# Side-chain substitutions in a minibinder against cytochrome c556

The target is cytochrome c556 from Gammaproteobacteria.

Target sequence: MHHLSRSGLSLLLVFLLGWLPIQAQAEMSARDVDLRIDTFDEIDRLFKALRFKVVNQRSTDRQGAMVYSSELVRLGYRLPDLFDHPSPREMFPQSRARPEIWNRKDRYDFLMDEFLDNLEKIHEDLSAGRMSQAGQLIDRTAQGCRRCHNTFRYR

Starting binder sequence: MTQREQDEQWQQFDDRMKPKIPAIVGEARAKLENSSSSDDRAAILERMREKLSQALKQGNKQIDDDEL

All structures and effects described here are computed predictions, and none rests on a binding measurement.

## The C-terminal tail and the middle of helix 1

The first variant, L68I, alters the binder's last residue, which has no stable contact with the target. Predicted binding is essentially unchanged. Isoleucine finds no partner either, and the starting design remains the template, the best design so far against which each variant is compared.

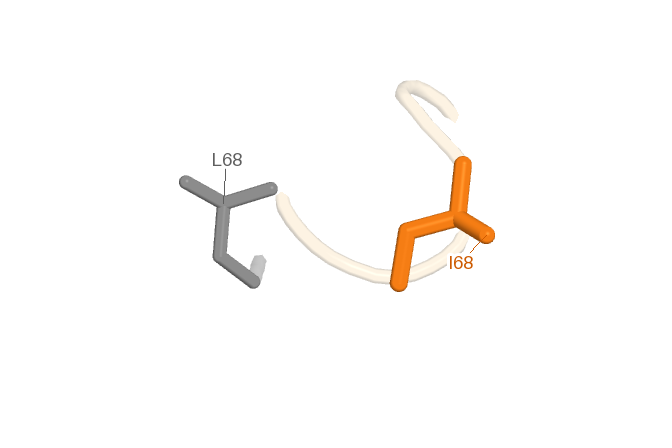
L68I, with the old binder overlaid on the new pose and no target residue near enough to draw; close-ups show old side chains in gray, new ones in orange and target residues in blue. These views use one predicted model apiece and draw its polar contacts as dashes; a bond that most other predictions lack is treated as absent in the text.

D14N/E67P replaces a helix 1 aspartate that forms a salt bridge with target K53 and a hydrogen bond with target Y68, along with an unengaged tail glutamate. Predicted binding is improved, and both substitutions enter the template. N14 stays against K53 and keeps the Y68 bond, adding hydrogen bonds to target Q57 and the backbone of target A49. Binder Q11 also bonds to Q57, and binder I21 reaches Y68. Since P67 makes no lasting contact, the likelier cause is the amide, which can donate hydrogen bonds as aspartate cannot, although neither substitution is tested alone.

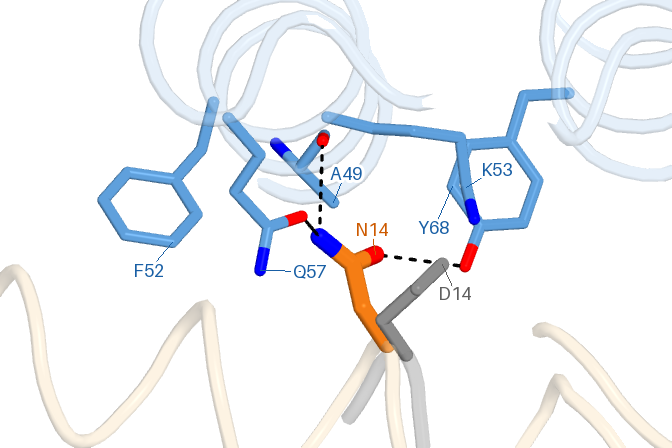
D14N with target A49, F52, K53, Q57 and Y68.

F13W/N14E changes that asparagine and the adjacent phenylalanine, which rests against target L46, A49 and Y68. Predicted affinity is much lower. W13 keeps those neighbours and bonds to Y68, while E14 restores the K53 salt bridge but lacks the A49 and Q57 bonds. Binder M17 and I21 lose contact with target Y68 and Q63, respectively. The larger side chains may displace the helix, though their effects cannot be separated.

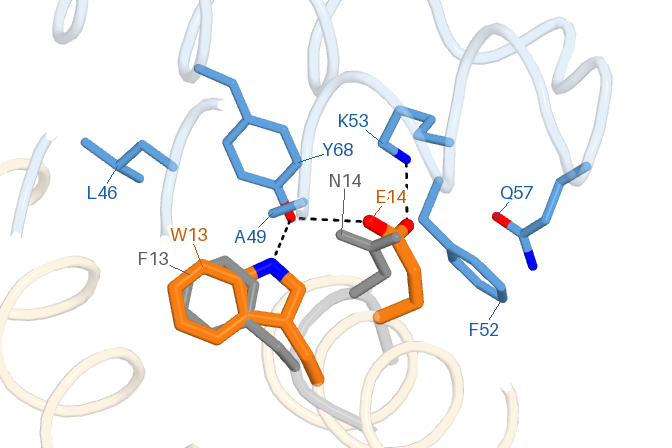
F13W/N14E with target L46, A49, F52, K53, Q57 and Y68.

## Helix 2 and its charged neighbours

R49P removes a binder arginine lying against the like-charged target R74. It is predicted to diminish binding sharply. P49 has no persistent target contact, and any relief of repulsion is probably outweighed by placing proline, which lacks a backbone amide hydrogen, within a helix.

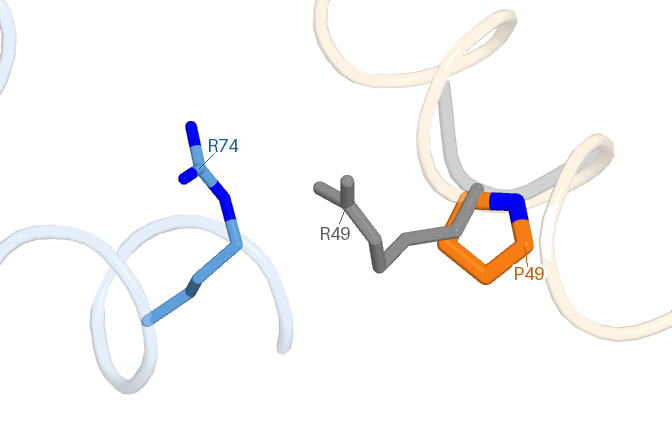
R49P with target R74.

N60E alters a residue touching target R45. Predicted affinity stays about level, and the template is retained. E60 makes a backbone hydrogen bond with R45 but also lies against the acidic target E42, while binder D65 nears target D44. The new bond and the repulsions may cancel.

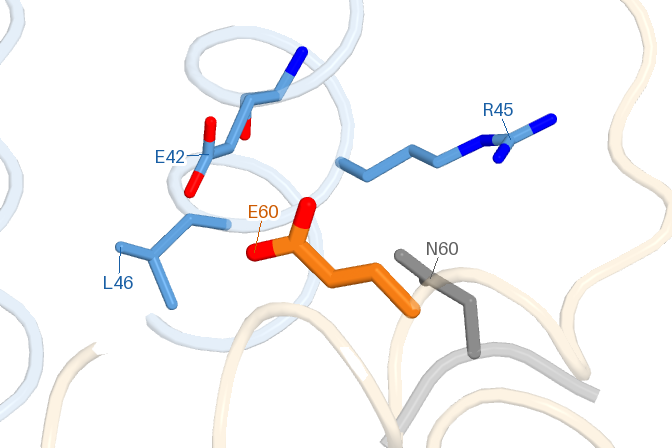
N60E with target E42, R45 and L46.

## The aromatic face of helix 1

W10Y exchanges a binder ring set among target R45, K48, A49 and F52. Predicted affinity is higher, and this variant becomes the template. Tyrosine keeps the same partners, while binder N60 now touches target E42 and binder I63 touches R45. The smaller ring may let the end of helix 2 and the tail settle closer.

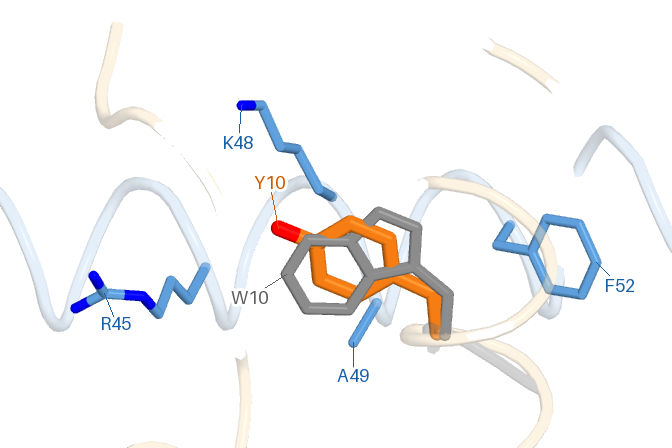
W10Y with target R45, K48, A49 and F52.

F13I/I21L replaces the phenylalanine beside target L46, A49 and Y68 and the isoleucine beside target Q63, G64, V67 and Y68. Predicted binding is greatly reduced. The binder can no longer be placed reliably, so its new contacts are unknown. Both replacements are hydrophobic, suggesting that shape matters at one or both sites.

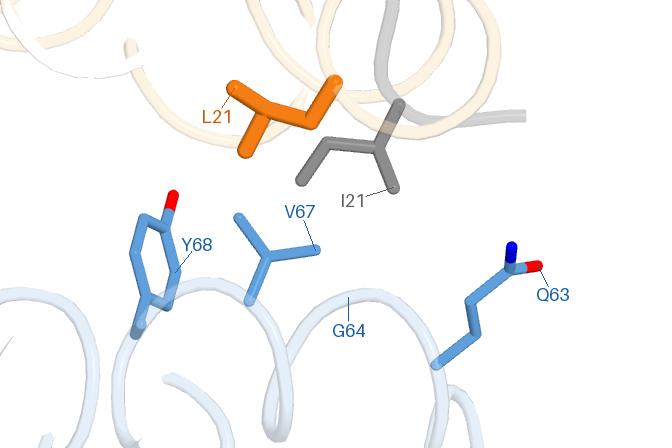
I21L with target Q63, G64, V67 and Y68.

Y10W/N14D restores two starting residues, replacing the tyrosine near target F52 and the asparagine bonded to target A49, Q57 and Y68. The pair is expected to reduce affinity substantially. W10 keeps the tyrosine's partners, and D14 trades the A49 and Q57 bonds for a salt bridge with target K53. Binder N60 leaves target E42 and gains a backbone bond with target R45. P67 is still present, so it appears insufficient to sustain the earlier gains.

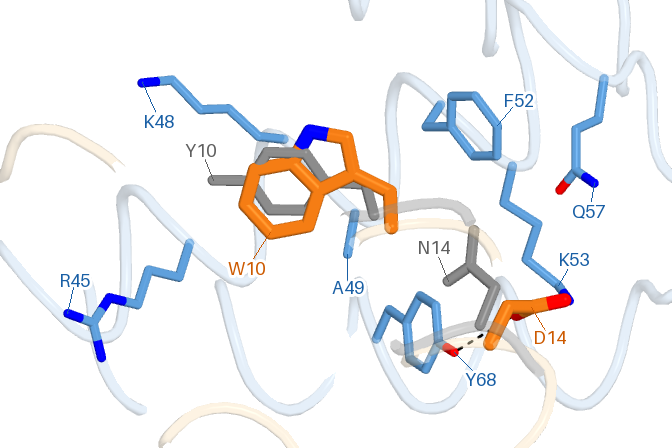
Y10W/N14D with target R45, K48, A49, F52, K53, Q57 and Y68.

## Helix 1 and the tail

Y10L/L68R removes the same tyrosine and the terminal leucine, which in this template makes backbone hydrogen bonds with target H149 and R153. Predicted binding is about the same, and neither substitution is kept. L10 contacts target K48, A49 and F52 but not R45, binder R68 disengages, and binder N14 and N60 lose their bonds to target Q57 and E42, respectively. The contacts do not explain why these losses cost so little.

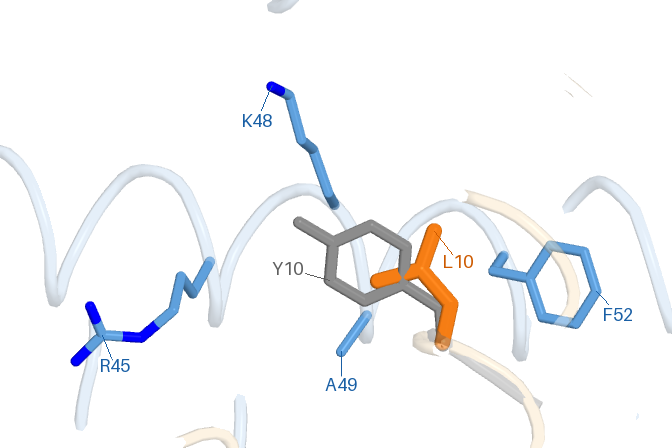
Y10L with target R45, K48, A49 and F52.

L68I revisits the terminal leucine, now bonded to target H149 and R153. Predicted affinity hardly moves, leaving the template as it is. I68 loses those bonds, which suggests that they contribute little.

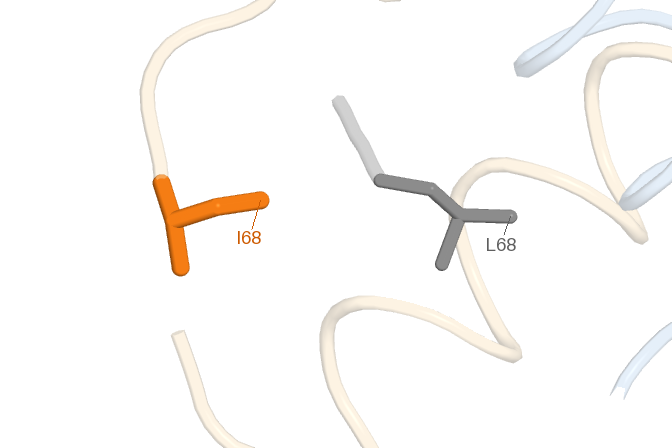
L68I, with the old binder overlaid on the new pose and no target residue near enough to draw.

D7P/I63M alters binder residues touching target F52 and R45, respectively. Predicted binding is effectively unchanged, and the pair is not adopted. P7 still meets F52, M63 only grazes R45, and binder N60 shifts its hydrogen bonding from target E42 to D41 and R45. Proline may be easier to accommodate near the start of helix 1 than within helix 2.

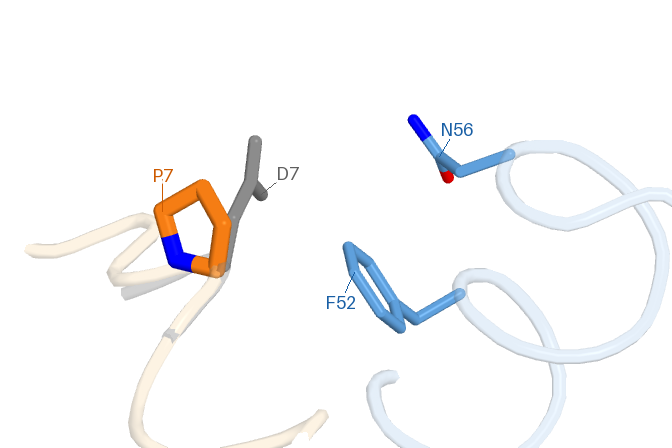
D7P with target F52 and N56.

N14L/I63Q replaces the amide bonded to target A49, Q57 and Y68 and the isoleucine against target R45. Predicted affinity is far lower, and no reliable arrangement of the complex emerges. Leucine's side chain cannot form the amide's hydrogen bonds, a plausible cause, although I63Q may contribute.

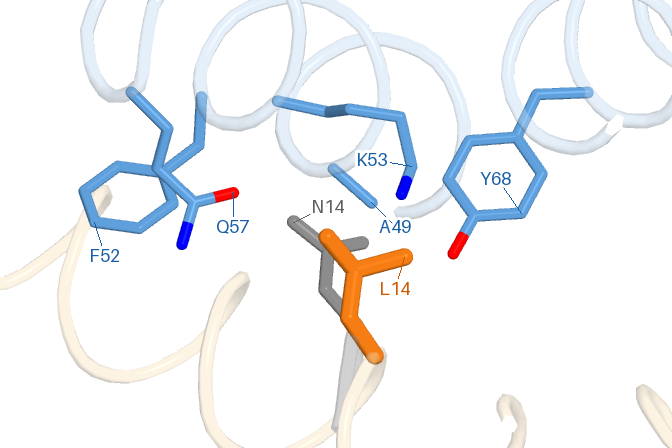
N14L overlaid on the earlier design's pose, with target A49, F52, K53, Q57 and Y68.

D66E lengthens a tail residue in marginal contact with target K48 and R96. Predicted binding shows no clear change, so D66 stays. E66 only brushes K48, consistent with a conservative exchange at the periphery.

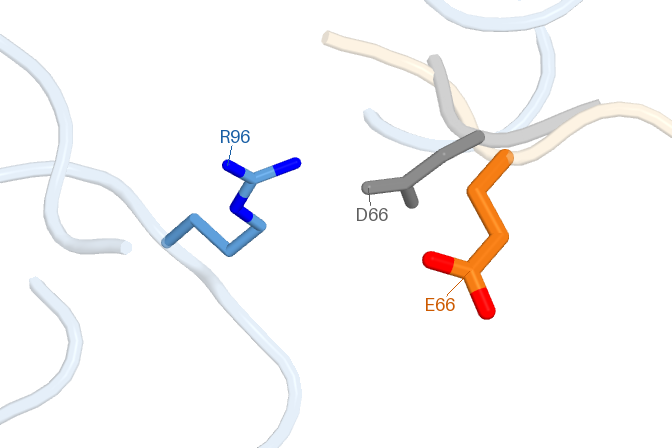
D66E with target R96.

## Both helices and the rim of the interface

P22N/N60S replaces a helix 1 proline that skims target Q63 and an asparagine that touches target E42 and R45 and bonds to the E42 backbone. The pair is predicted to boost binding and joins the template. N22 hydrogen-bonds to Q63, while S60 retains only R45. Binder K18 and N14 gain packing against target D61 and Y68, respectively, whereas binder M17 loses Y68 and I21 loses Q63. Removing proline may relax the helix while supplying a polar partner, but the serine could also be responsible.

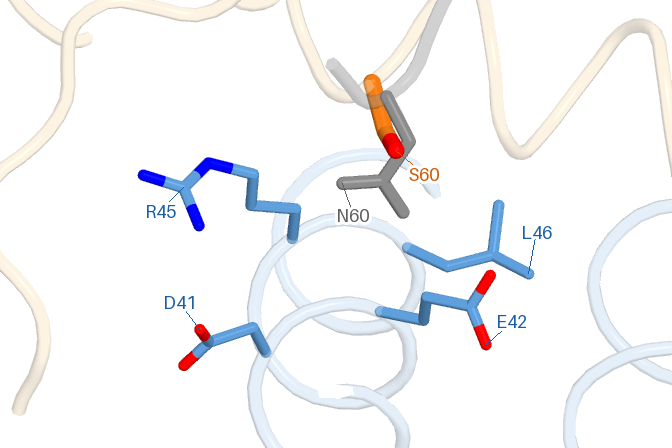
N60S with target D41, E42, R45 and L46.

L52I/I63E changes hydrophobic binder residues resting on target V67 and R45, respectively. Predicted binding is reduced. I52 still meets V67, but E63 does not engage the target despite being opposite in charge to R45. Binder Y10 also loses R45, and binder D65 loses its backbone bond with R45 and its salt bridge with target K48. These losses point to a loosened tail, without excluding an effect of L52I.

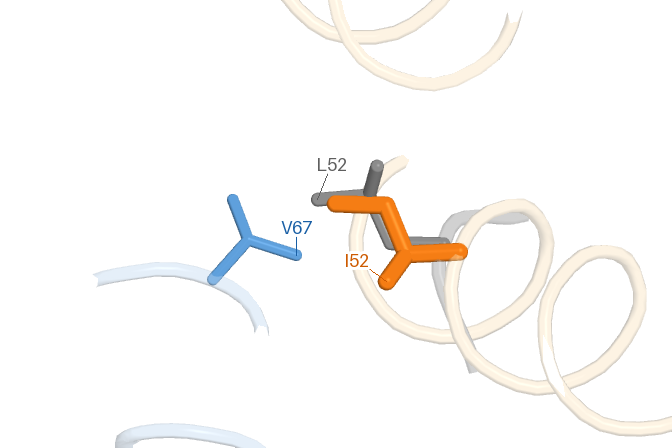
L52I with target V67.

L68I now replaces a leucine that lies against target K48 and H149 and makes backbone bonds with target R96 and R153. Predicted affinity is about equal to the template's. I68 keeps the R96 bond and touches H149 and R153, and binder M17 regains target Y68. The terminus appears to accept either isomer.

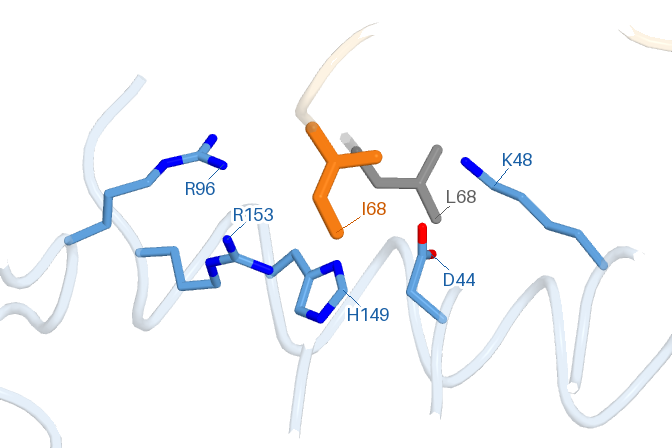
L68I with target D44, K48, R96, H149 and R153.

## The interface as a whole

The best design carries W10Y/D14N/P22N/N60S/E67P. Its predicted affinity is much higher than that of the starting design, and its interface is modelled with confidence.

Final binder sequence: MTQREQDEQYQQFNDRMKPKINAIVGEARAKLENSSSSDDRAAILERMREKLSQALKQGSKQIDDDPL

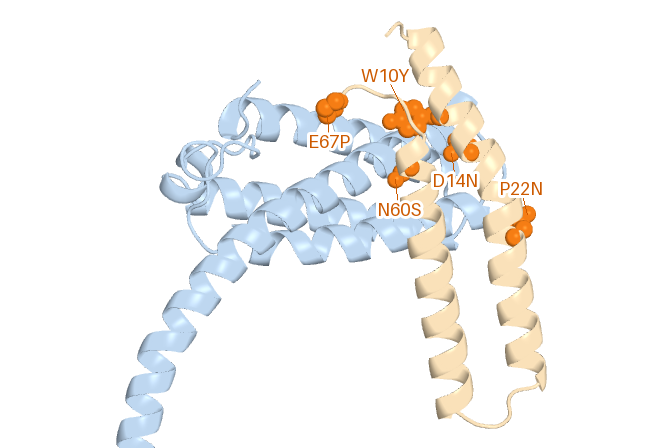
The final complex, with the target in pale blue, the binder in pale orange and side chains that differ from the start as orange spheres.

The predictions favor a binder whose helix 1 covers the target surface around A49, F52 and Y68. At binder position 10, tyrosine is preferred to tryptophan, and leucine appears tolerated. Evidence from paired substitutions favors phenylalanine at 13, a neutral hydrogen-bonding amide at 14, isoleucine at 21, and asparagine at 22 together with serine at 60. In helix 2, L52 and L56 supply hydrophobic contacts and S53 bonds to target E71 and R74, although positions 53 and 56 are never varied. A hydrophobic residue at binder position 63 appears to suit target R45, whereas the substitutions tried at 66 and 68 matter little.

The predictions disfavor proline at binder position 49 and every variant that replaces N14 with an acidic or hydrophobic residue, even when it gains a salt bridge with target K53.